User: The target is an ArsR family transcriptional regulator from Ewingella.

Target sequence: MNENDIFKALADPTRRAIFDKLVAGSMNASALREGMPITQSAMSQHLAVLRNAHLIREEKQGRFVNYDVDPDGVALIAQWLAKYRAFWPERIDSLKTLLKDME

Starting nanobody, numbered sequentially: QVQLVESGGGLVQPGGSLRLSCAASGFTFSDYIMNWYRQVPGQGLEWVTSIYPDGTTRYADSVKGRFTVSRDNPKSTVSLQMNSLKPEDTGVYYCMAVTLLGGLEKHWGQGTQVTVSS

Modelled complex:
């Protein structure tokens, strides 16, 4: 997994919208599709692309399946952003300090 | 120590209202996305609503127009105003905090029971 694969997967606006929803919290495919003008088949294909790029993963809750962001994908995005720290607002520095304290 | 403590649950008649609250401590609240989830008997854990650090909100279709989420960053609280309650809203409501950085850490509350019954 590398940053190029992540950015290729997120180049699509629909996949960015799906990822944005999952960053906020895990949900099933039906909830993800709400408010989006795409078919179930198209949603399944988008989810596969995001999963194959290690941006999202499946979570099982008994017989139910939810999707969530993949920590490995999130970590790589965070590391990519951190390279450009000199251009970032002060509040991002606070967030980076918090992340170090949690390690 | 991270803590999320939900309150405000109870018994209410159909069509009634409740306001849930979640008090957070042990992390920089203003940097976290706050969520409400619910566990309805016989179903999986269901996402209800999210509120971002900048105040942007999202709602599940099943609650849109009836529920309103809000946050008070100085007080480290998130609230859920639930109006026009239905029996199908019955369940245990959980507060959850997540951050965009640091490997996707999630923090869960213990839940508060909401029962909608005549």
């Amino acid at each position: 997994m590398n940053e190029n694969d992540i950015f290729k997967a997120l180049a699509d606006p629909t996949r960015r919208a799906i990822f944005d929803k999952l960053v906020a919290g895990s949900m099933n495919a039906s909830a993800l599709r709400e408010g989006m003008p795409i078919t179930q088949s198209a949603m399944s294909q988008h989810l596969a692309v995001l999963r194959n790029a290690h941006l999202i993963r499946e979570e099982k809750q008994g017989r139910f399946v939810n999707y969530d962001v993949d920590p490995d994908g999130v970590a790589l995005i965070a590391q990519w952003l951190a390279k450009y720290r000199a251009f970032w607002p002060e509040r991002i520095d606070s967030l980076k300090t918090l992340l170090k304290d949690m390690e | 120590q991270v803590q999320l403590v939900e309150s405000g649950g109870g018994l209410v008649q159909p069509g009634g209202s409740l306001r849930l609250s979640c008090a957070a401590s042990g992390f920089t609240f203003s940097d976290y996305i706050m969520n409400w989830y619910r566990q309805v008997p016989g179903q999986g854990l269901e996402w209800v609503t999210s509120i971002y650090p900048d105040g942007t909100t999202r709602y599940a279709d099943s609650v849109k127009g009836r529920f309103t989420v809000s946050r008070d960053n100085p007080k480290s609280t998130v609230s859920l105003q639930m109006n026009s309650l239905k029996p199908e809203d019955t369940g245990v409501y959980y507060c959850m905090a997540v951050t965009l950085l640091g490997g996707l850490e999630k923090h869960w509350g213990q839940g508060t029971q909401v029962t909608v019954s005549s």

Everything said here about binding, structures and outcomes alike, is computed rather than measured.

The nanobody's Ser50, in CDR2, only grazes target Ala24. What does Ser50Ala do?

Model: It is predicted to destabilize the complex, so the starting sequence remains the parent. The mutant has no reliable pose, which serine's faint contact does not explain.

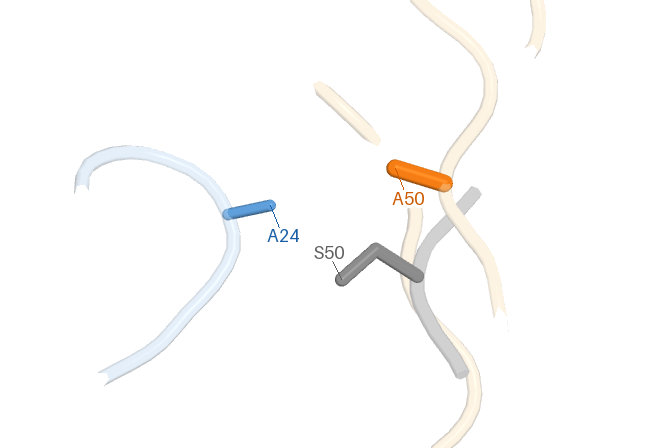
Ser50Ala near target Ala24, with the old side chain gray, the new one orange and target residues blue. The close-ups each come from a single predicted structure, whose polar contacts are dashed; the description keeps to bonds found in a majority of the models.

User: Ile33 in CDR1 rests against target Val23 and Ala24. How does Ile33Thr fare?

Model: The calculation disfavors it, and Ile33 stays. No dependable binding mode emerges, perhaps because the smaller, more polar threonine covers this nonpolar patch poorly.

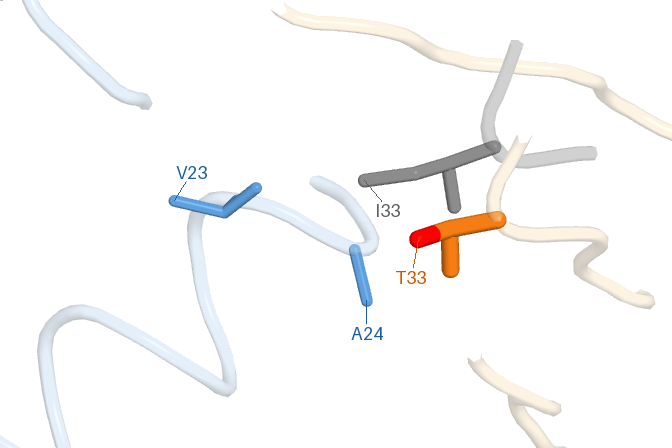
Ile33Thr with target Val23 and Ala24.

User: Tyr52 in CDR2 brushes target Asp20 and Ala24. What about Tyr52Arg?

Model: This substitution is predicted to stabilize the complex, and the mutant becomes the parent. Arg52 forms a salt bridge with Asp20 and hydrogen-bonds to its backbone, while the nanobody's Arg58 also pairs with Asp20. A long, positive side chain probably suits this acidic spot better than an aromatic ring.

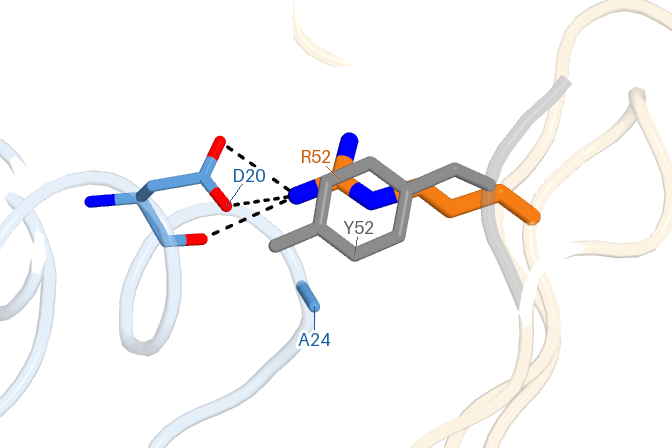
Tyr52Arg with target Asp20 and Ala24.

User: Lys106 in CDR3 makes a salt bridge with target Asp68. What happens with Lys106Arg?

Model: It is strongly disfavored by the calculation, so lysine is kept. The binding pose becomes uncertain. Since the charge is unchanged, arginine's broader, flat tip may be a poor fit here.

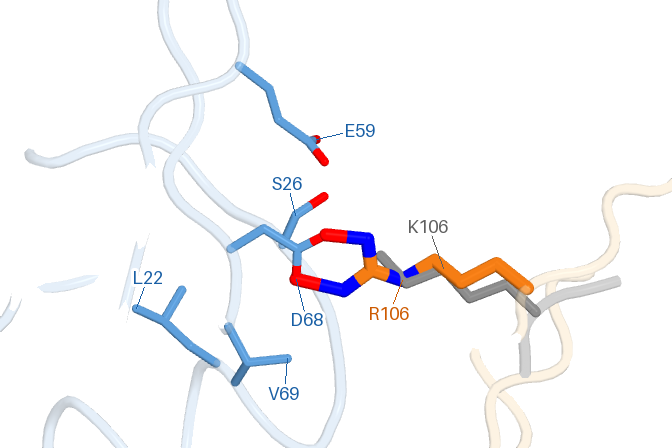
Lys106Arg with target Leu22, Ser26, Glu59, Asp68 and Val69.

User: Leu101 in CDR3 has no consistent contact with the target. And Leu101Ile?

Model: The calculation is essentially indifferent, and the parent stands. Isoleucine finds no lasting contact either, which may be why the swap matters little, although the bridge from nanobody Arg58 to target Asp20 drops out.

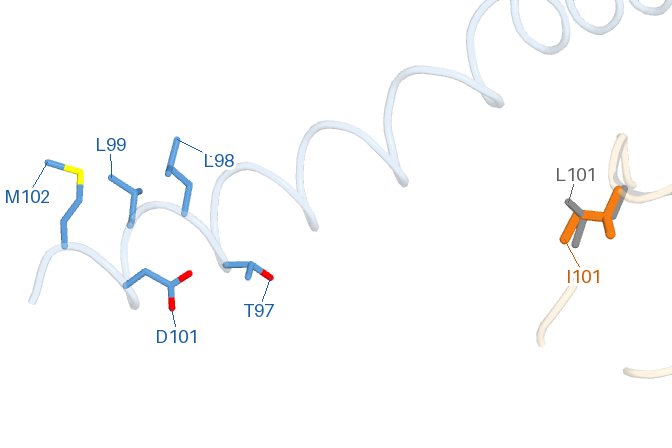
Leu101Ile with target Thr97, Leu98, Leu99, Asp101 and Met102.

User: Val98 in CDR3 sits in light contact with target Val23 and Ala24. What does Val98Asp do?

Model: It is predicted to destabilize the complex greatly and is dropped. The mutant cannot be placed with confidence. A carboxylate would plausibly be unwelcome beside nonpolar side chains and backbone carbonyl oxygens.

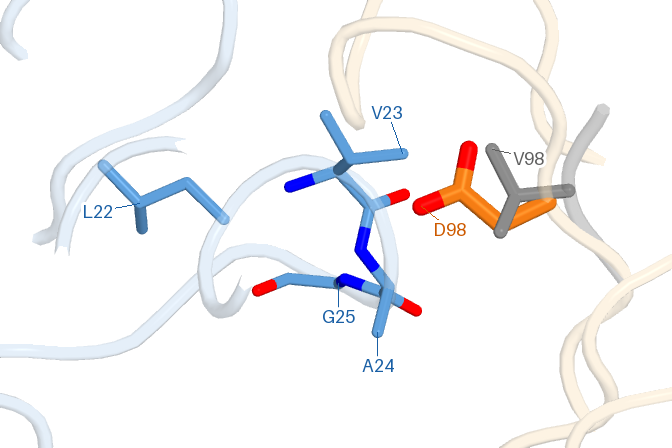
Val98Asp laid onto the parent's pose, with target Leu22, Val23, Ala24 and Gly25.

User: Arg58 in CDR2 pairs with target Asp20 and lies against Lys21. How about Arg58His?

Model: The calculation heavily disfavors this mutant, so Arg58 remains. His58 holds no stable contact, and a new one between nanobody Trp47 and target Ala31 does not compensate. Shorter and mostly neutral, histidine likely cannot replace the salt bridge.

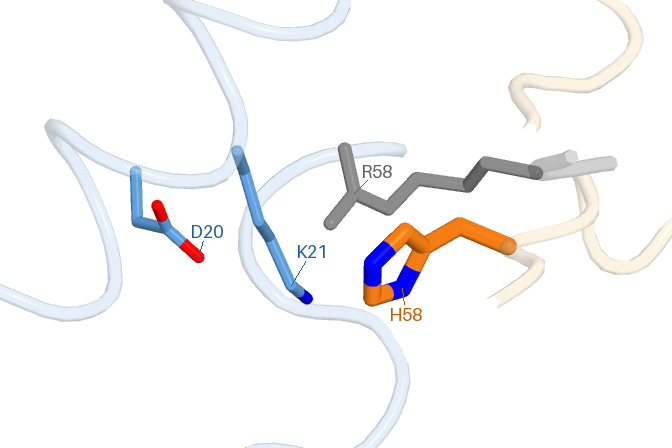
Arg58His with target Asp20 and Lys21.

User: Back at Ile33, which covers target Val23 and Ala24, what does Ile33Leu give?

Model: A large predicted destabilization of the complex, leaving the parent unchanged. No convincing pose is found. Leucine is just as large and nonpolar but branches farther from the backbone, so together with threonine it suggests that both isoleucine's shape and its hydrophobic bulk matter.

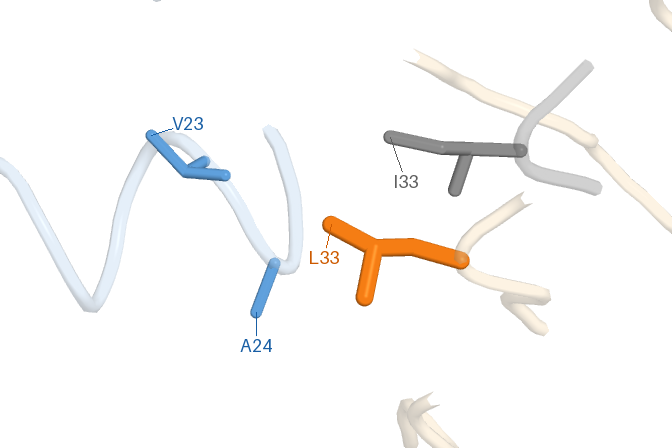
Ile33Leu with target Val23 and Ala24.

User: Val98 still only skims target Val23 and Ala24. What about Val98Lys?

Model: The calculation strongly favors it, and this mutant, which retains Arg52, is the new parent. Lys98 lies along Val23, hydrogen-bonds to the backbone of Leu22 and Val23, and forms a salt bridge with target Asp68. Elsewhere, nanobody Leu100 gains contact with target Val69, and nanobody Lys106 pairs with target Glu59. Lysine's hydrocarbon stem seems to suit the nonpolar surface while delivering a positive charge to oxygens that would repel aspartate.

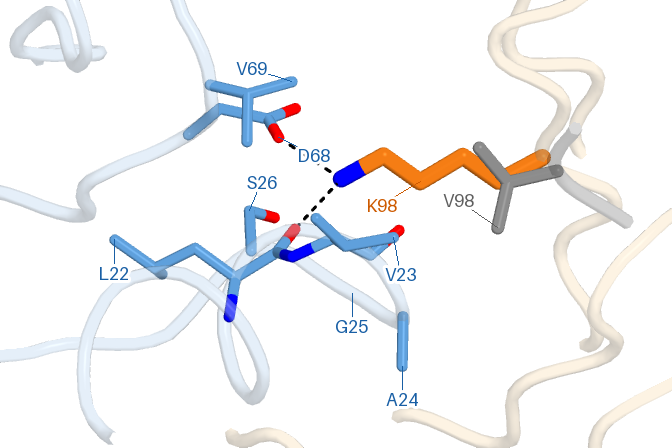
Val98Lys with target Leu22 through Ser26, Asp68 and Val69.

User: Lys98 now engages target Leu22, Val23 and Asp68. What follows from Lys98Gly?

Model: The complex is predicted to be much less stable, so Lys98 stays. There is no trustworthy pose. Glycine removes the side chain behind those interactions and may also loosen the loop.

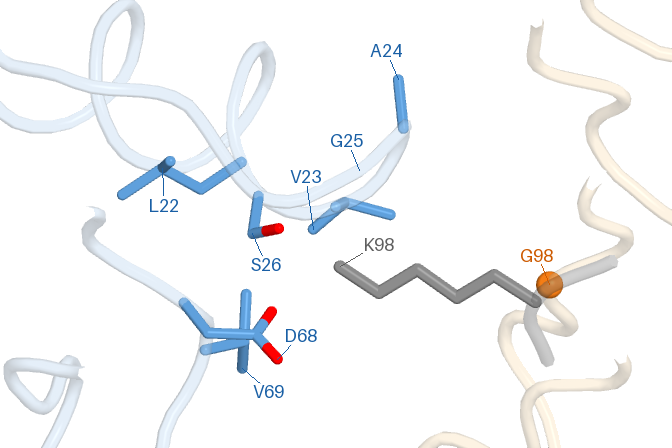
Lys98Gly with target Leu22 through Ser26, Asp68 and Val69.

User: Leu104 in CDR3 nestles against target Val69 and Pro71. How does Leu104Pro do?

Model: It is sharply disfavored by the calculation and is not carried forward. Pro104 touches Pro71 but not Val69, and nanobody Leu100 loses Val69 too. Proline's compact ring probably lacks the reach, and its constrained backbone may reshape the loop.

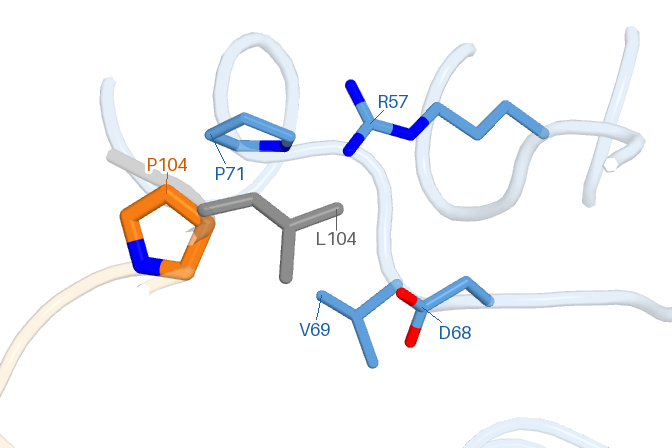
Leu104Pro with target Arg57, Asp68, Val69 and Pro71.

User: Leu100 in CDR3 leans on target Val23 and Val69. What does Leu100Gln do?

Model: Substantial destabilization of the complex is predicted, and leucine is retained. Gln100 makes no persistent contact, and a hydrogen bond from framework Tyr37 to target Ser26 disappears. A polar amide is presumably a poor partner for the valines.

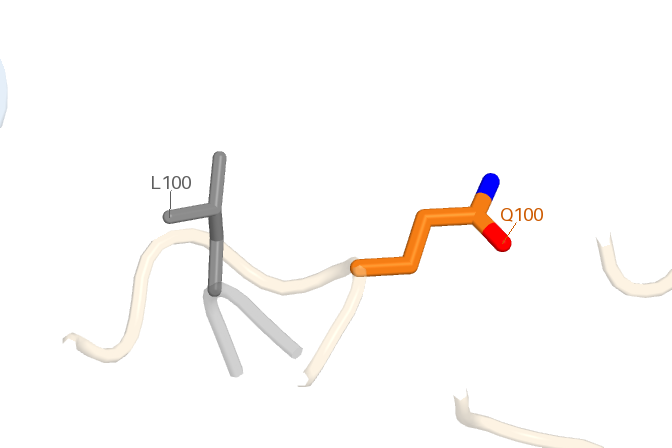
Leu100Gln with the parent laid onto the mutant's pose, where no target residue is close enough to draw.

User: And Leu100Ile, replacing the same leucine against target Val23 and Val69?

Model: It is neither favored nor disfavored to any clear degree, so the parent keeps Leu100. Ile100 still meets Val23 and trades Val69 for target Val74. This spot appears to need hydrophobic bulk while allowing some freedom of shape.

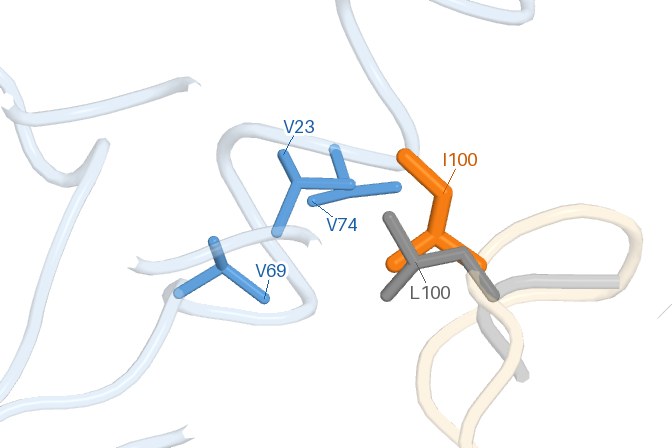
Leu100Ile with target Val23, Val69 and Val74.

User: Asn35 in CDR1 hydrogen-bonds to the backbone of target Ala24. What about Asn35Arg?

Model: The calculation disfavors it by a wide margin, and Asn35 stays. The mutant settles into no reliable pose. Arginine may be too long for a space where a short amide already reaches the target's backbone.

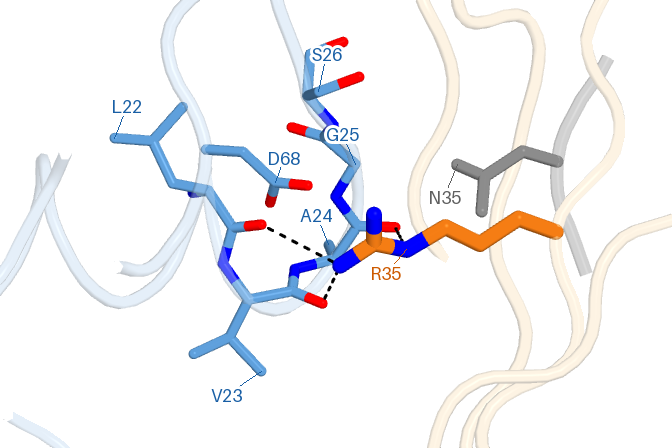
Asn35Arg with target Leu22 through Ser26 and Asp68.

User: Lys98 bonds to the target backbone at Leu22 and Val23 and pairs with Asp68. How does Lys98Asn compare?

Model: It is predicted to destabilize the complex markedly, so lysine remains. Asn98 hydrogen-bonds to the backbone of Val23 and Ala24 but has no salt bridge. The nanobody's Leu100 also loses target Val69, and its Lys106 loses target Glu59. Backbone hydrogen bonds alone seem insufficient without lysine's length and charge.

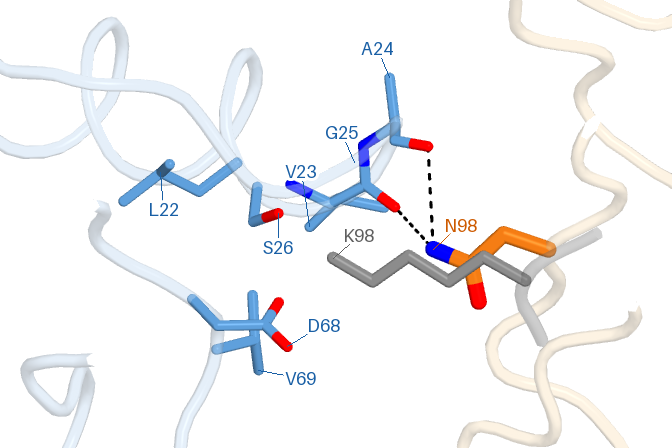
Lys98Asn with target Leu22 through Ser26, Asp68 and Val69.

User: What does Leu100Arg do, where leucine contacts target Val23 and Val69?

Model: This substitution is strongly disfavored by the calculation and is set aside. Like glutamine, Arg100 keeps no regular contact with the target, consistent with a nonpolar site that offers little to a polar or charged tip.

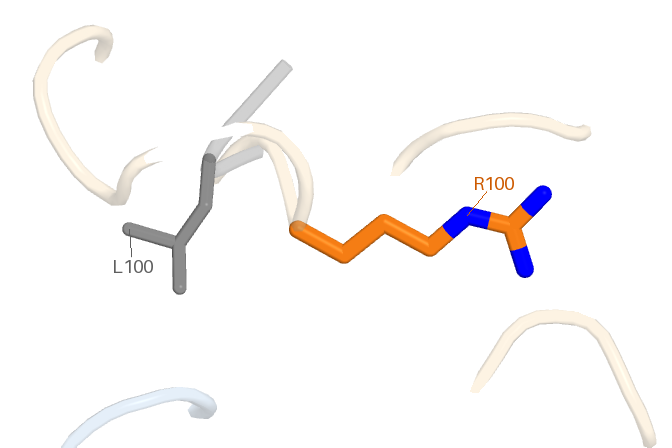
Leu100Arg with the parent laid onto the mutant's pose and no target residue near enough to show.

User: Which design is best overall, and what does this target want from a binder?

Model: The best carries Tyr52Arg and Val98Lys. It is strongly favored over the starting nanobody by the calculation, and its interface is predicted with confidence.

Its sequence: QVQLVESGGGLVQPGGSLRLSCAASGFTFSDYIMNWYRQVPGQGLEWVTSIRPDGTTRYADSVKGRFTVSRDNPKSTVSLQMNSLKPEDTGVYYCMAKTLLGGLEKHWGQGTQVTVSS

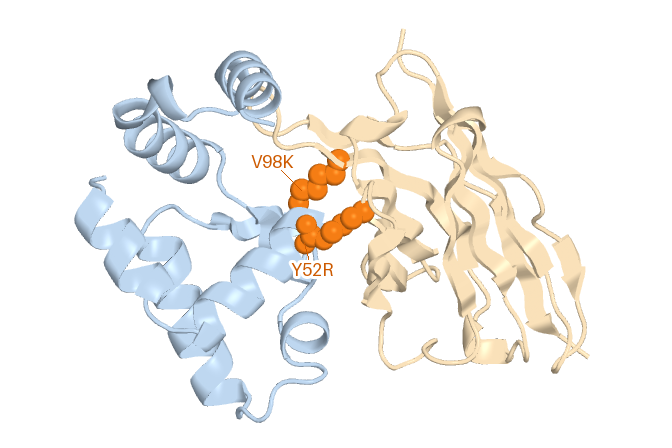
The whole final complex, with the target pale blue, the nanobody pale orange and the substituted side chains as orange spheres.

The predictions favor long, positive side chains facing the target's acidic residues: Arg52 and Arg58 at Asp20, Lys98 at Asp68, and Lys106 at Asp68 and Glu59. They also favor hydrophobic cover, with Ile33 on target Val23 and Ala24, leucine or isoleucine at nanobody position 100 on Val23 and neighboring valines, and Leu104 on target Val69 and Pro71.

The target's backbone at Leu22 through Ala24 takes hydrogen bonds from Lys98 and Asn35. Framework Tyr37, Leu45, Trp47 and Asp61 contact target Ser26, Gln61, Met27 and Glu34 respectively, though no substitution tests them.

On the nanobody, the predictions argue against short or acidic side chains at 98, polar or charged ones at 100, histidine at 58, arginine at 35 and proline at 104. Even the conservative Ile33Leu, Ser50Ala and Lys106Arg are disfavored, so similar chemistry does not guarantee a similar predicted fit.